The surface that the binder covers on its target, a transcription elongation factor from Thermoprotei (possibly a single domain of it), has two parts. One is a cysteine-bearing loop that offers leucine and proline side chains, a glutamine and open backbone groups. The other is a helix, whose nonpolar and aromatic face is flanked by acidic residues. All structures and binding effects described here, however plausible, are computed rather than measured.

The target sequence is: MGRRKKRKKVVPKVVKRLPKIFLCPNCGRQSLSIAMTPIEGSDYSEAVARCGECGLCIKVVVPKLYQPVDAYGKVIDIFESFEGDIEEAISRNECIGGGANTNEPGESGEVPP

The starting binder is: SENEEIYELIILIFRLIREEPELAREEIELFREIIERRRAGGEDEEFIRYAEITYRYFVRRLRRILRRRRRRRR

Predicted starting complex, target first:
Amino acid sequence: MGRRKKRKKVVPKVVKRLPKIFLCPNCGRQSLSIAMTPIEGSDYSEAVARCGECGLCIKVVVPKLYQPVDAYGKVIDIFESFEGDIEEAISRNECIGGGANTNEPGESGEVPP
Amino acid sequence: SENEEIYELIILIFRLIREEPELAREEIELFREIIERRRAGGEDEEFIRYAEITYRYFVRRLRRILRRRRRRRR
Repeated sequence: MGRRKKRKKVVPKVVKRLPKIFLCPNCGRQSLSIAMTPIEGSDYSEAVARCGECGLCIKVVVPKLYQPVDAYGKVIDIFESFEGDIEEAISRNECIGGGANTNEPGESGEVPP
Repeated sequence: SENEEIYELIILIFRLIREEPELAREEIELFREIIERRRAGGEDEEFIRYAEITYRYFVRRLRRILRRRRRRRR
């Protein structure tokens, strides 16, 4: 039995899913979905791209006004610049990008300060 | 539907870049023409945005594959 504040965590937007499915840059199937979750107290959201077929997972922080398709562009940039072993990351259930502060923003713009 | 045809073309191009890069170049050019026609119509802005992002990815990916082929064929 626990008195817990089970509801204290930031509630993601109820519409966190994306109606659109994108091309997975790893496996080439139409299976990459992007979920956008606002970051509490900021003008940014976290975009989490997941492929239901190969298991690719990529996280990136984007401006709050981004639509999933705009985040998809950043996801592709991260995938293309990743120098590690994609298949190993997938097998470990790890997401590439680490979610927040990667230094990839120099390619298309900075993470807004 | 038109979007369904574009989804199918995207999947085809992805595969062709690895398997038949010379044919992929032709299909990428067709893809660009389709995008330009759809953009002029002003509909499905989100889908057109997706297609544009994917087109640019295909162009970059094809360039990398062709560079690898040139280096390996030596």

The binder's first helix meets the target loop through Y7, I10 and F14. Its third helix lies across both parts, presenting Y50, I53, Y57 and F58, while R49 and R60 form salt bridges with target D70 and E80. Each trial is compared with the reference, the best design up to that point, which is initially the starting binder.

The first trial makes the replacement E46S in the third helix, where the glutamate only grazes target V69. With E46S, the predicted association of the binder with the target seems to hold. The serine rests against target L18, and binder R60 adds packing on target E80. The glutamate probably contributes little, and the reference is unchanged.

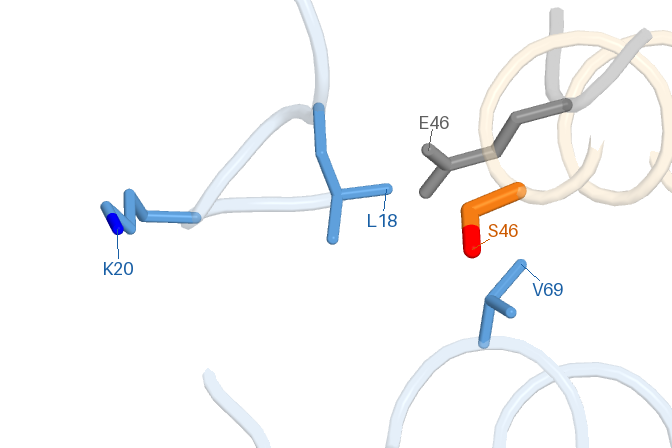
E46S beside target L18, K20 and V69, with the old side chain in gray, the new one in orange and target residues in blue. Here and below, any dashes link polar atoms that lie close in one sampled model; the description keeps to bonds found in a majority of the models.

Trial 2, F14L, replaces a first-helix ring that lies over L23, P25, C27 and G28 of the target loop. In silico, F14L should lower affinity for the target sharply. No reliable bound arrangement emerges, and the replacement is dropped. A branched leucine may cover this stretch of loop less well than a flat ring.

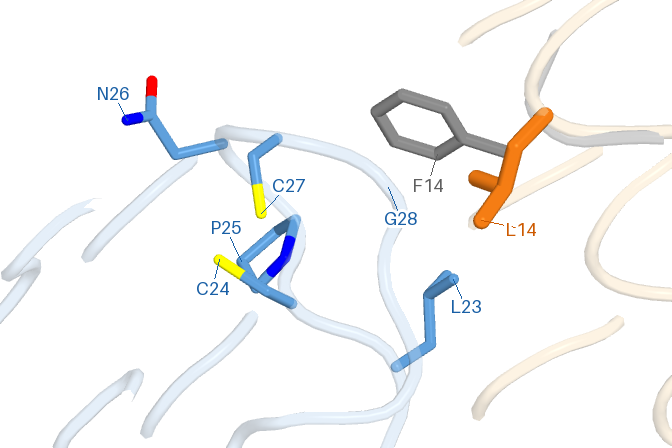
F14L, overlaid on the reference pose, with target residues L23 to G28.

Trial 3 combines Y7H+E46L+R60N. In the reference, Y7 packs against target Q30, E46 brushes V69, and R60 pairs with E80. Carrying these replacements, the binder forms a predicted interaction that is weaker than that of the reference. H7 keeps its packing and hydrogen-bonds to Q30, L46 meets target Q67, and N60 scarcely reaches E80. The lost salt bridge is a plausible cost, but no replacement can be blamed individually, and none is kept.

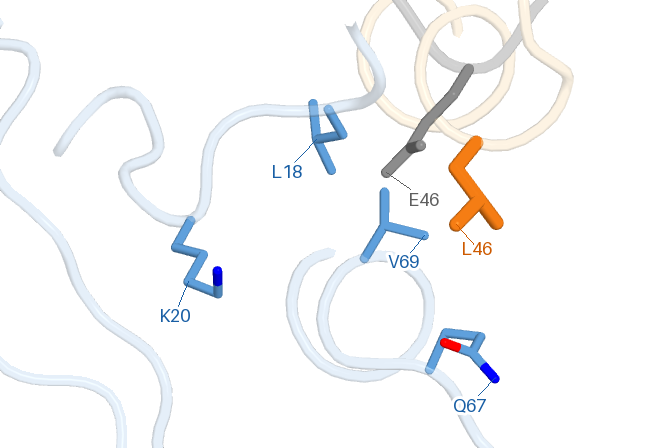
E46L with target L18, K20, Q67 and V69.

In trial 4 the binder is changed by I53V, at a third-helix residue seated against V69, Y72 and G73 of the target helix. What follows for predicted binding is severe impairment. The variant cannot be placed on the target with confidence and is discarded. Glycine leaves room on a helix surface, and valine, one carbon smaller than isoleucine, may fail to fill the space above G73.

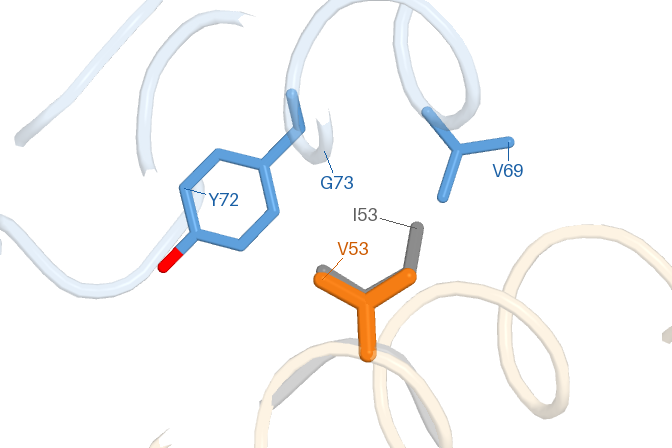
I53V, overlaid on the reference pose, with target V69, Y72 and G73.

Trial 5 applies Y7R to the first-helix tyrosine that leans on target Q30. The Y7R variant is predicted to bind the target more tightly than the reference. Arginine packs on Q30 just as tyrosine does, so the contacts do not explain the gain. This variant becomes the reference.

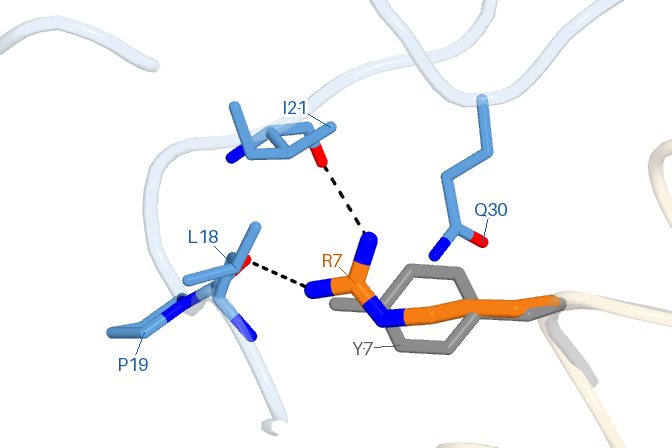
Y7R with target L18, P19, I21 and Q30.

Trial 6 introduces F14Y+Y50L+R64Y. F14 covers the target loop, Y50 packs on target F22 and Y72 and hydrogen-bonds to the L23 backbone, and R64 forms a salt bridge with E80 in this reference. With these replacements, the modelled association seems to deteriorate greatly. No dependable complex is obtained, and the set is rejected. Leucine can supply neither the ring nor the hydroxyl of Y50, although either of the other replacements could also be responsible.

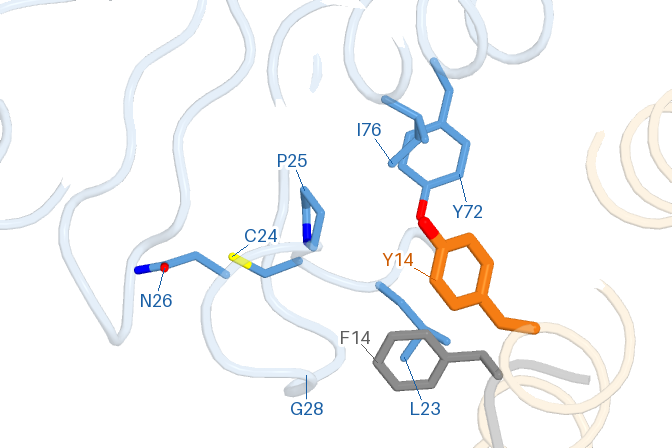
F14Y with the target loop around P25 and the target helix residues Y72 and I76.

Trial 7 brings together I10M+Y57F+R74S. I10 touches target L23, while Y57 packs on P25, I76 and E80 and hydrogen-bonds to the P25 backbone. R74, at the binder's end, has no lasting contact. In silico, the combination should raise affinity for the target. F57 keeps the packing without the hydrogen bond, M10 only skims L23 and Q30, and S74 remains free. Binder F14 loses L23, but target Q30 gains a backbone hydrogen bond with R7, packing from I11 and a hydrogen bond from Y50. Closer engagement of Q30 may underlie the gain, which cannot be assigned to one replacement. All three enter the reference.

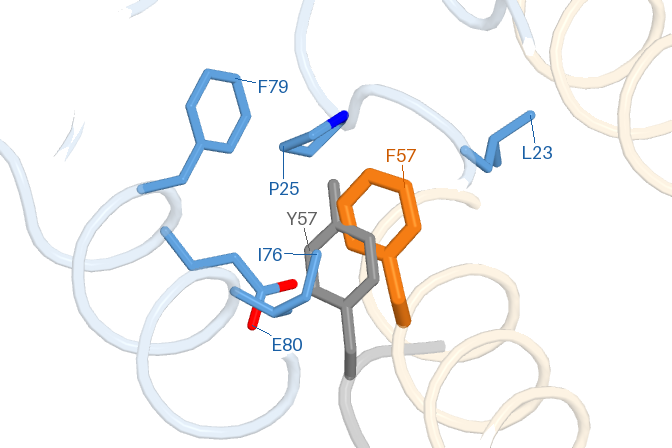
Y57F with target L23, P25, I76, F79 and E80.

Trial 8 tests Y50W, where the tyrosine packs on target F22 and Y72 and hydrogen-bonds to both Q30 and the L23 backbone. Carrying Y50W, the binder is expected to interact far more weakly than the reference does. No credible binding geometry is found, so tyrosine stays. Tryptophan is bulkier and, like the leucine of trial 6, lacks the hydroxyl, which suggests that this site selects for both shape and hydrogen bonding.

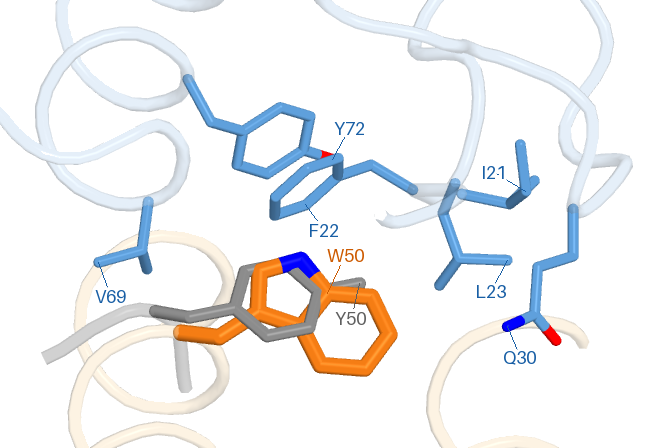
Y50W with target I21, F22, L23, Q30, V69 and Y72.

In trial 9 the binder is changed by I11V+E46A+F58Y. I11 rests on target Q30 and F58 on L23, while E46 now packs on V69 and forms a salt bridge with K20. The predicted consequence for binding is no net effect. V11 lightly touches L23, G28 and Q30, A46 meets target P19, and Y58 preserves the packing on L23. The bridge to K20 appears dispensable, unless the other replacements offset its loss. The reference stands.

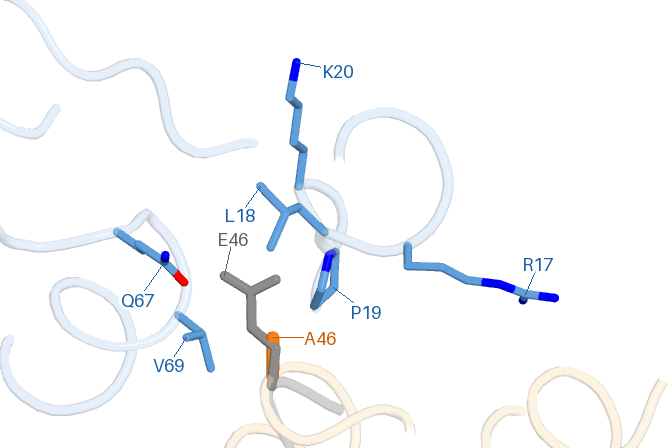
E46A with target R17 to K20, Q67 and V69.

Trial 10 makes R7I+E46S+R61K. R7 packs on target Q30 and hydrogen-bonds to it and to the I21 backbone, E46 contacts K20 and V69, and R61 grazes P25 and F79. The modelled complex with this variant is about as tight as that with the reference. I7 retains only the packing on Q30, S46 brushes V69, K61 has no stable partner, and binder I11 loses Q30. The hydrogen bonds of R7 thus seem inessential in this combination, which is not adopted.

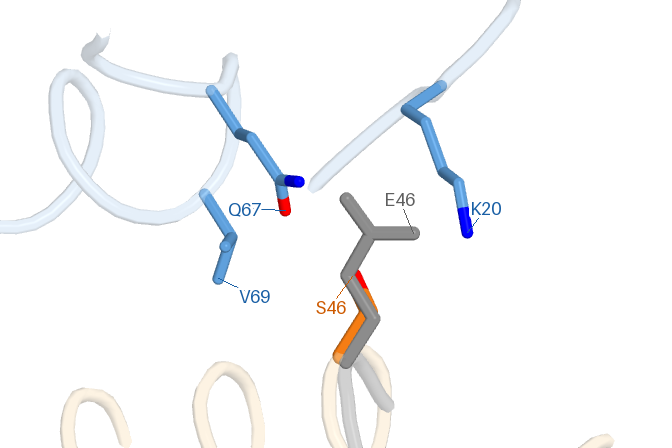
E46S with target K20, Q67 and V69.

Trial 11, F58R, alters the third-helix ring that packs on target L23. With F58R, the computed association seems to deteriorate markedly. The variant has no well-defined position on the target and is set aside. A positive charge may be poorly accommodated beside the nonpolar leucine.

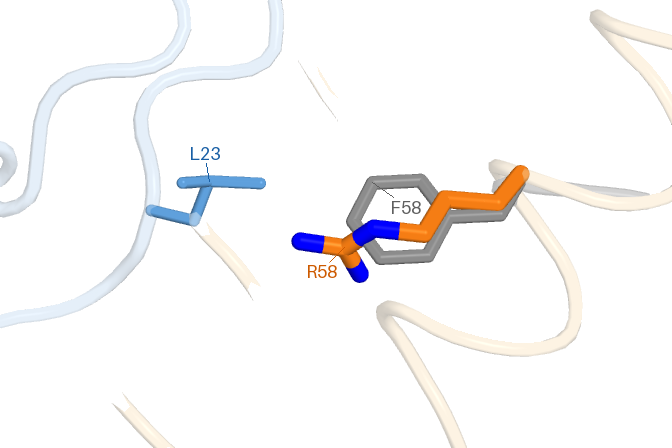
F58R, overlaid on the reference pose, with target L23.

Trial 12 repeats E46S alone, now in a reference whose glutamate pairs with target K20 and packs on V69. In silico, E46S should not appreciably alter affinity for the target. Serine again settles against target L18. This isolated replacement indicates that the salt bridge adds little, perhaps because water competes for charges at the interface rim. The reference keeps E46.

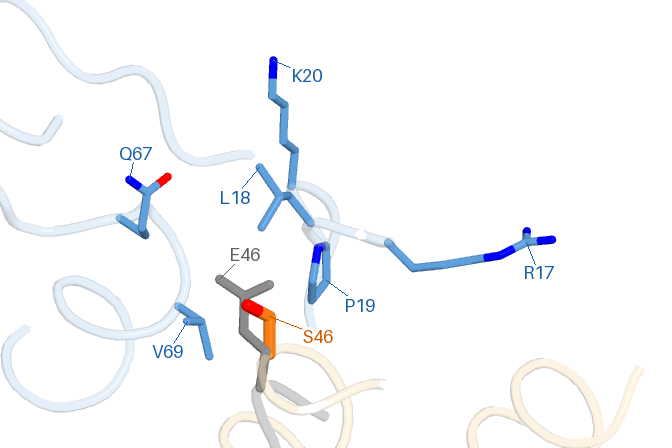
E46S with target R17 to K20, Q67 and V69.

Trial 13 combines F14L+E46V+T54G. F14 lies on target P25, C27 and G28, E46 contacts K20 and V69, and T54, in the third helix, skims L23 and Y72. Carrying this set, the binder forms a weaker predicted interaction than the reference. L14 touches L23 and G28 but not P25 or C27, V46 packs on L18 and V69, and G54 makes no lasting contact. Binder R60 trades target E80 for D77, while R61 and R64 engage E80. Poorer loop coverage would agree with trial 2, though glycine may also destabilize the helix. The set is not retained.

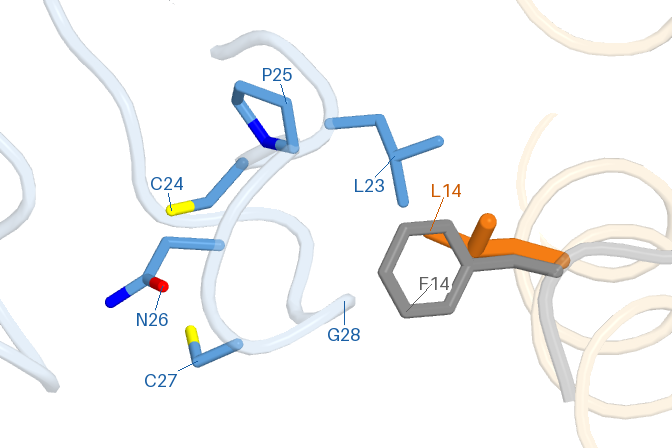
F14L with target residues L23 to G28.

In trial 14 the binder is changed by F58M, again at the ring contacting target L23. What follows for modelled binding is a large impairment. Methionine makes no persistent target contact. Binder M10, I11 and F14 pack on L23 instead, while F14 loses P25, I11 loses Q30, and R7 loses its backbone hydrogen bond with Q30. This rearrangement along the first helix may account for the loss, and F58 is kept.

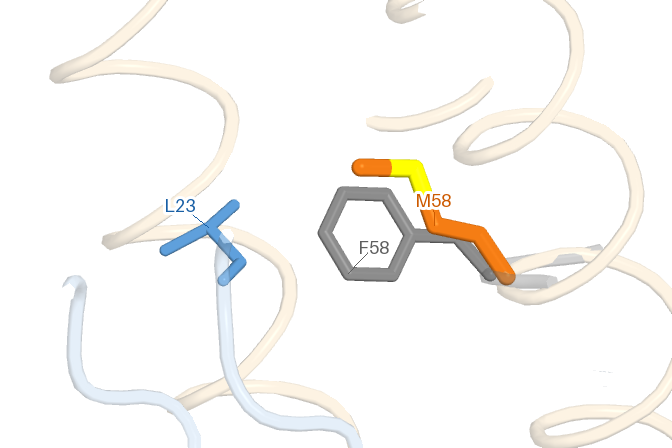
F58M with target L23.

Trial 15 places F58Q at the same contact with target L23. The F58Q variant is predicted to bind about as tightly as the reference, which remains in place. Glutamine only brushes L23, and binder M10 now packs there. A ring is therefore not strictly required, but the contacts do not explain why glutamine is tolerated when methionine is not.

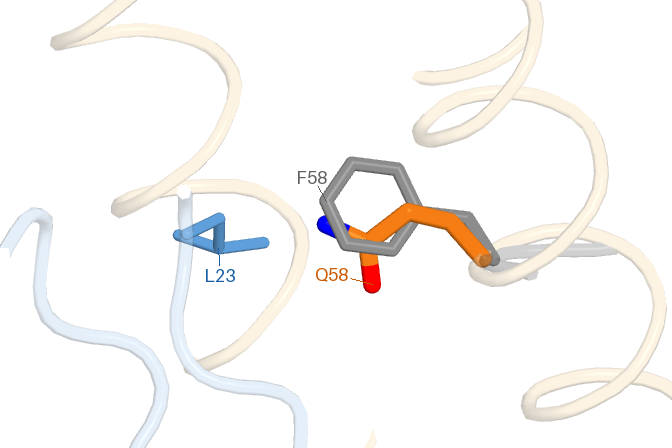
F58Q with target L23.

Trial 16, F14H, returns to the ring over target P25, C27 and G28. With F14H, the predicted association seems to hold. Histidine preserves this packing and adds a hydrogen bond to the P25 backbone, while binder M10 gains L23. Beside the leucine variants, this suggests that a flat ring matters more here than hydrophobicity. The new bond brings no evident advantage, and the reference keeps F14.

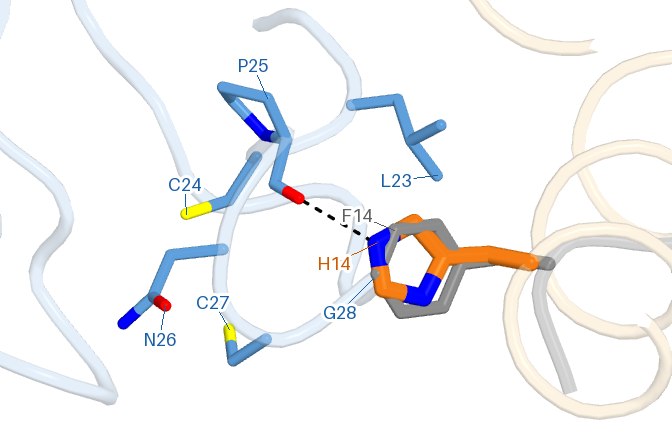
F14H with target residues L23 to G28.

Trial 17 makes R64K in the third helix, where arginine now only marginally touches target E80. In silico, R64K should leave affinity essentially unchanged. Lysine keeps the charge and the same glancing contact, so there is probably little to gain or lose. It is not carried forward.

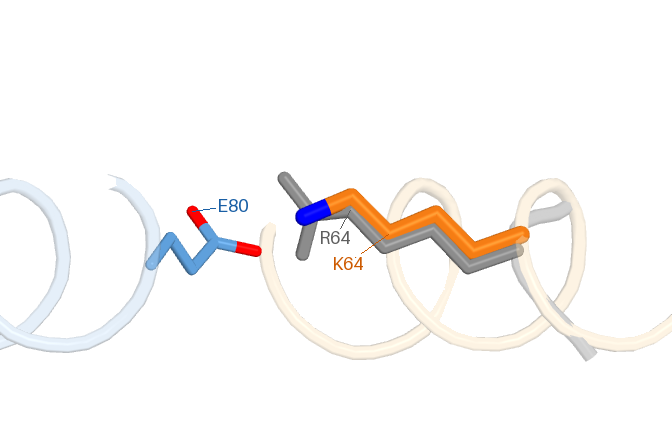
R64K with target E80.

The best design overall is that of trial 7, which differs from the start by Y7R+I10M+Y57F+R74S. It has a confidently modelled interface and is predicted to bind far better than the starting binder.

Its sequence is: SENEEIRELMILIFRLIREEPELAREEIELFREIIERRRAGGEDEEFIRYAEITYRFFVRRLRRILRRRRRRRS

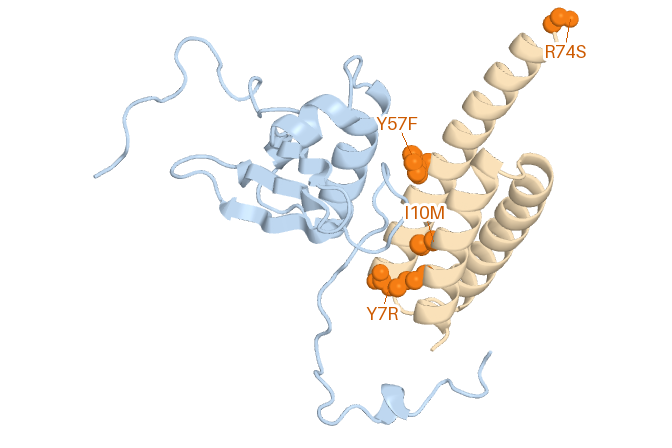
The final complex, with the target in pale blue, the binder in pale orange and the side chains that differ from the start as orange spheres.

For this target, the predictions favor closely fitted side chains spanning the loop and the helix. Binder position 14 suits a flat ring, phenylalanine or histidine, over target P25, C27 and G28. Position 50 favors tyrosine, packed on F22 and Y72 and hydrogen-bonded to Q30 and the L23 backbone, and position 53 favors isoleucine against V69, Y72 and G73. A ring at 57 covers P25 and I76 without an apparent need for a hydroxyl. Position 58, next to L23, accepts phenylalanine, glutamine and, in combination, tyrosine.

Around this core, arginine is preferred to tyrosine at 7, near target Q30, although isoleucine is tolerated in combination. R49 and R60 complement target D70 and E80, but neither is tested alone. Position 46 is permissive, and lysine serves as well as arginine at 64. The predictions argue against leucine at 14, tryptophan at 50, valine at 53, and arginine or methionine at 58.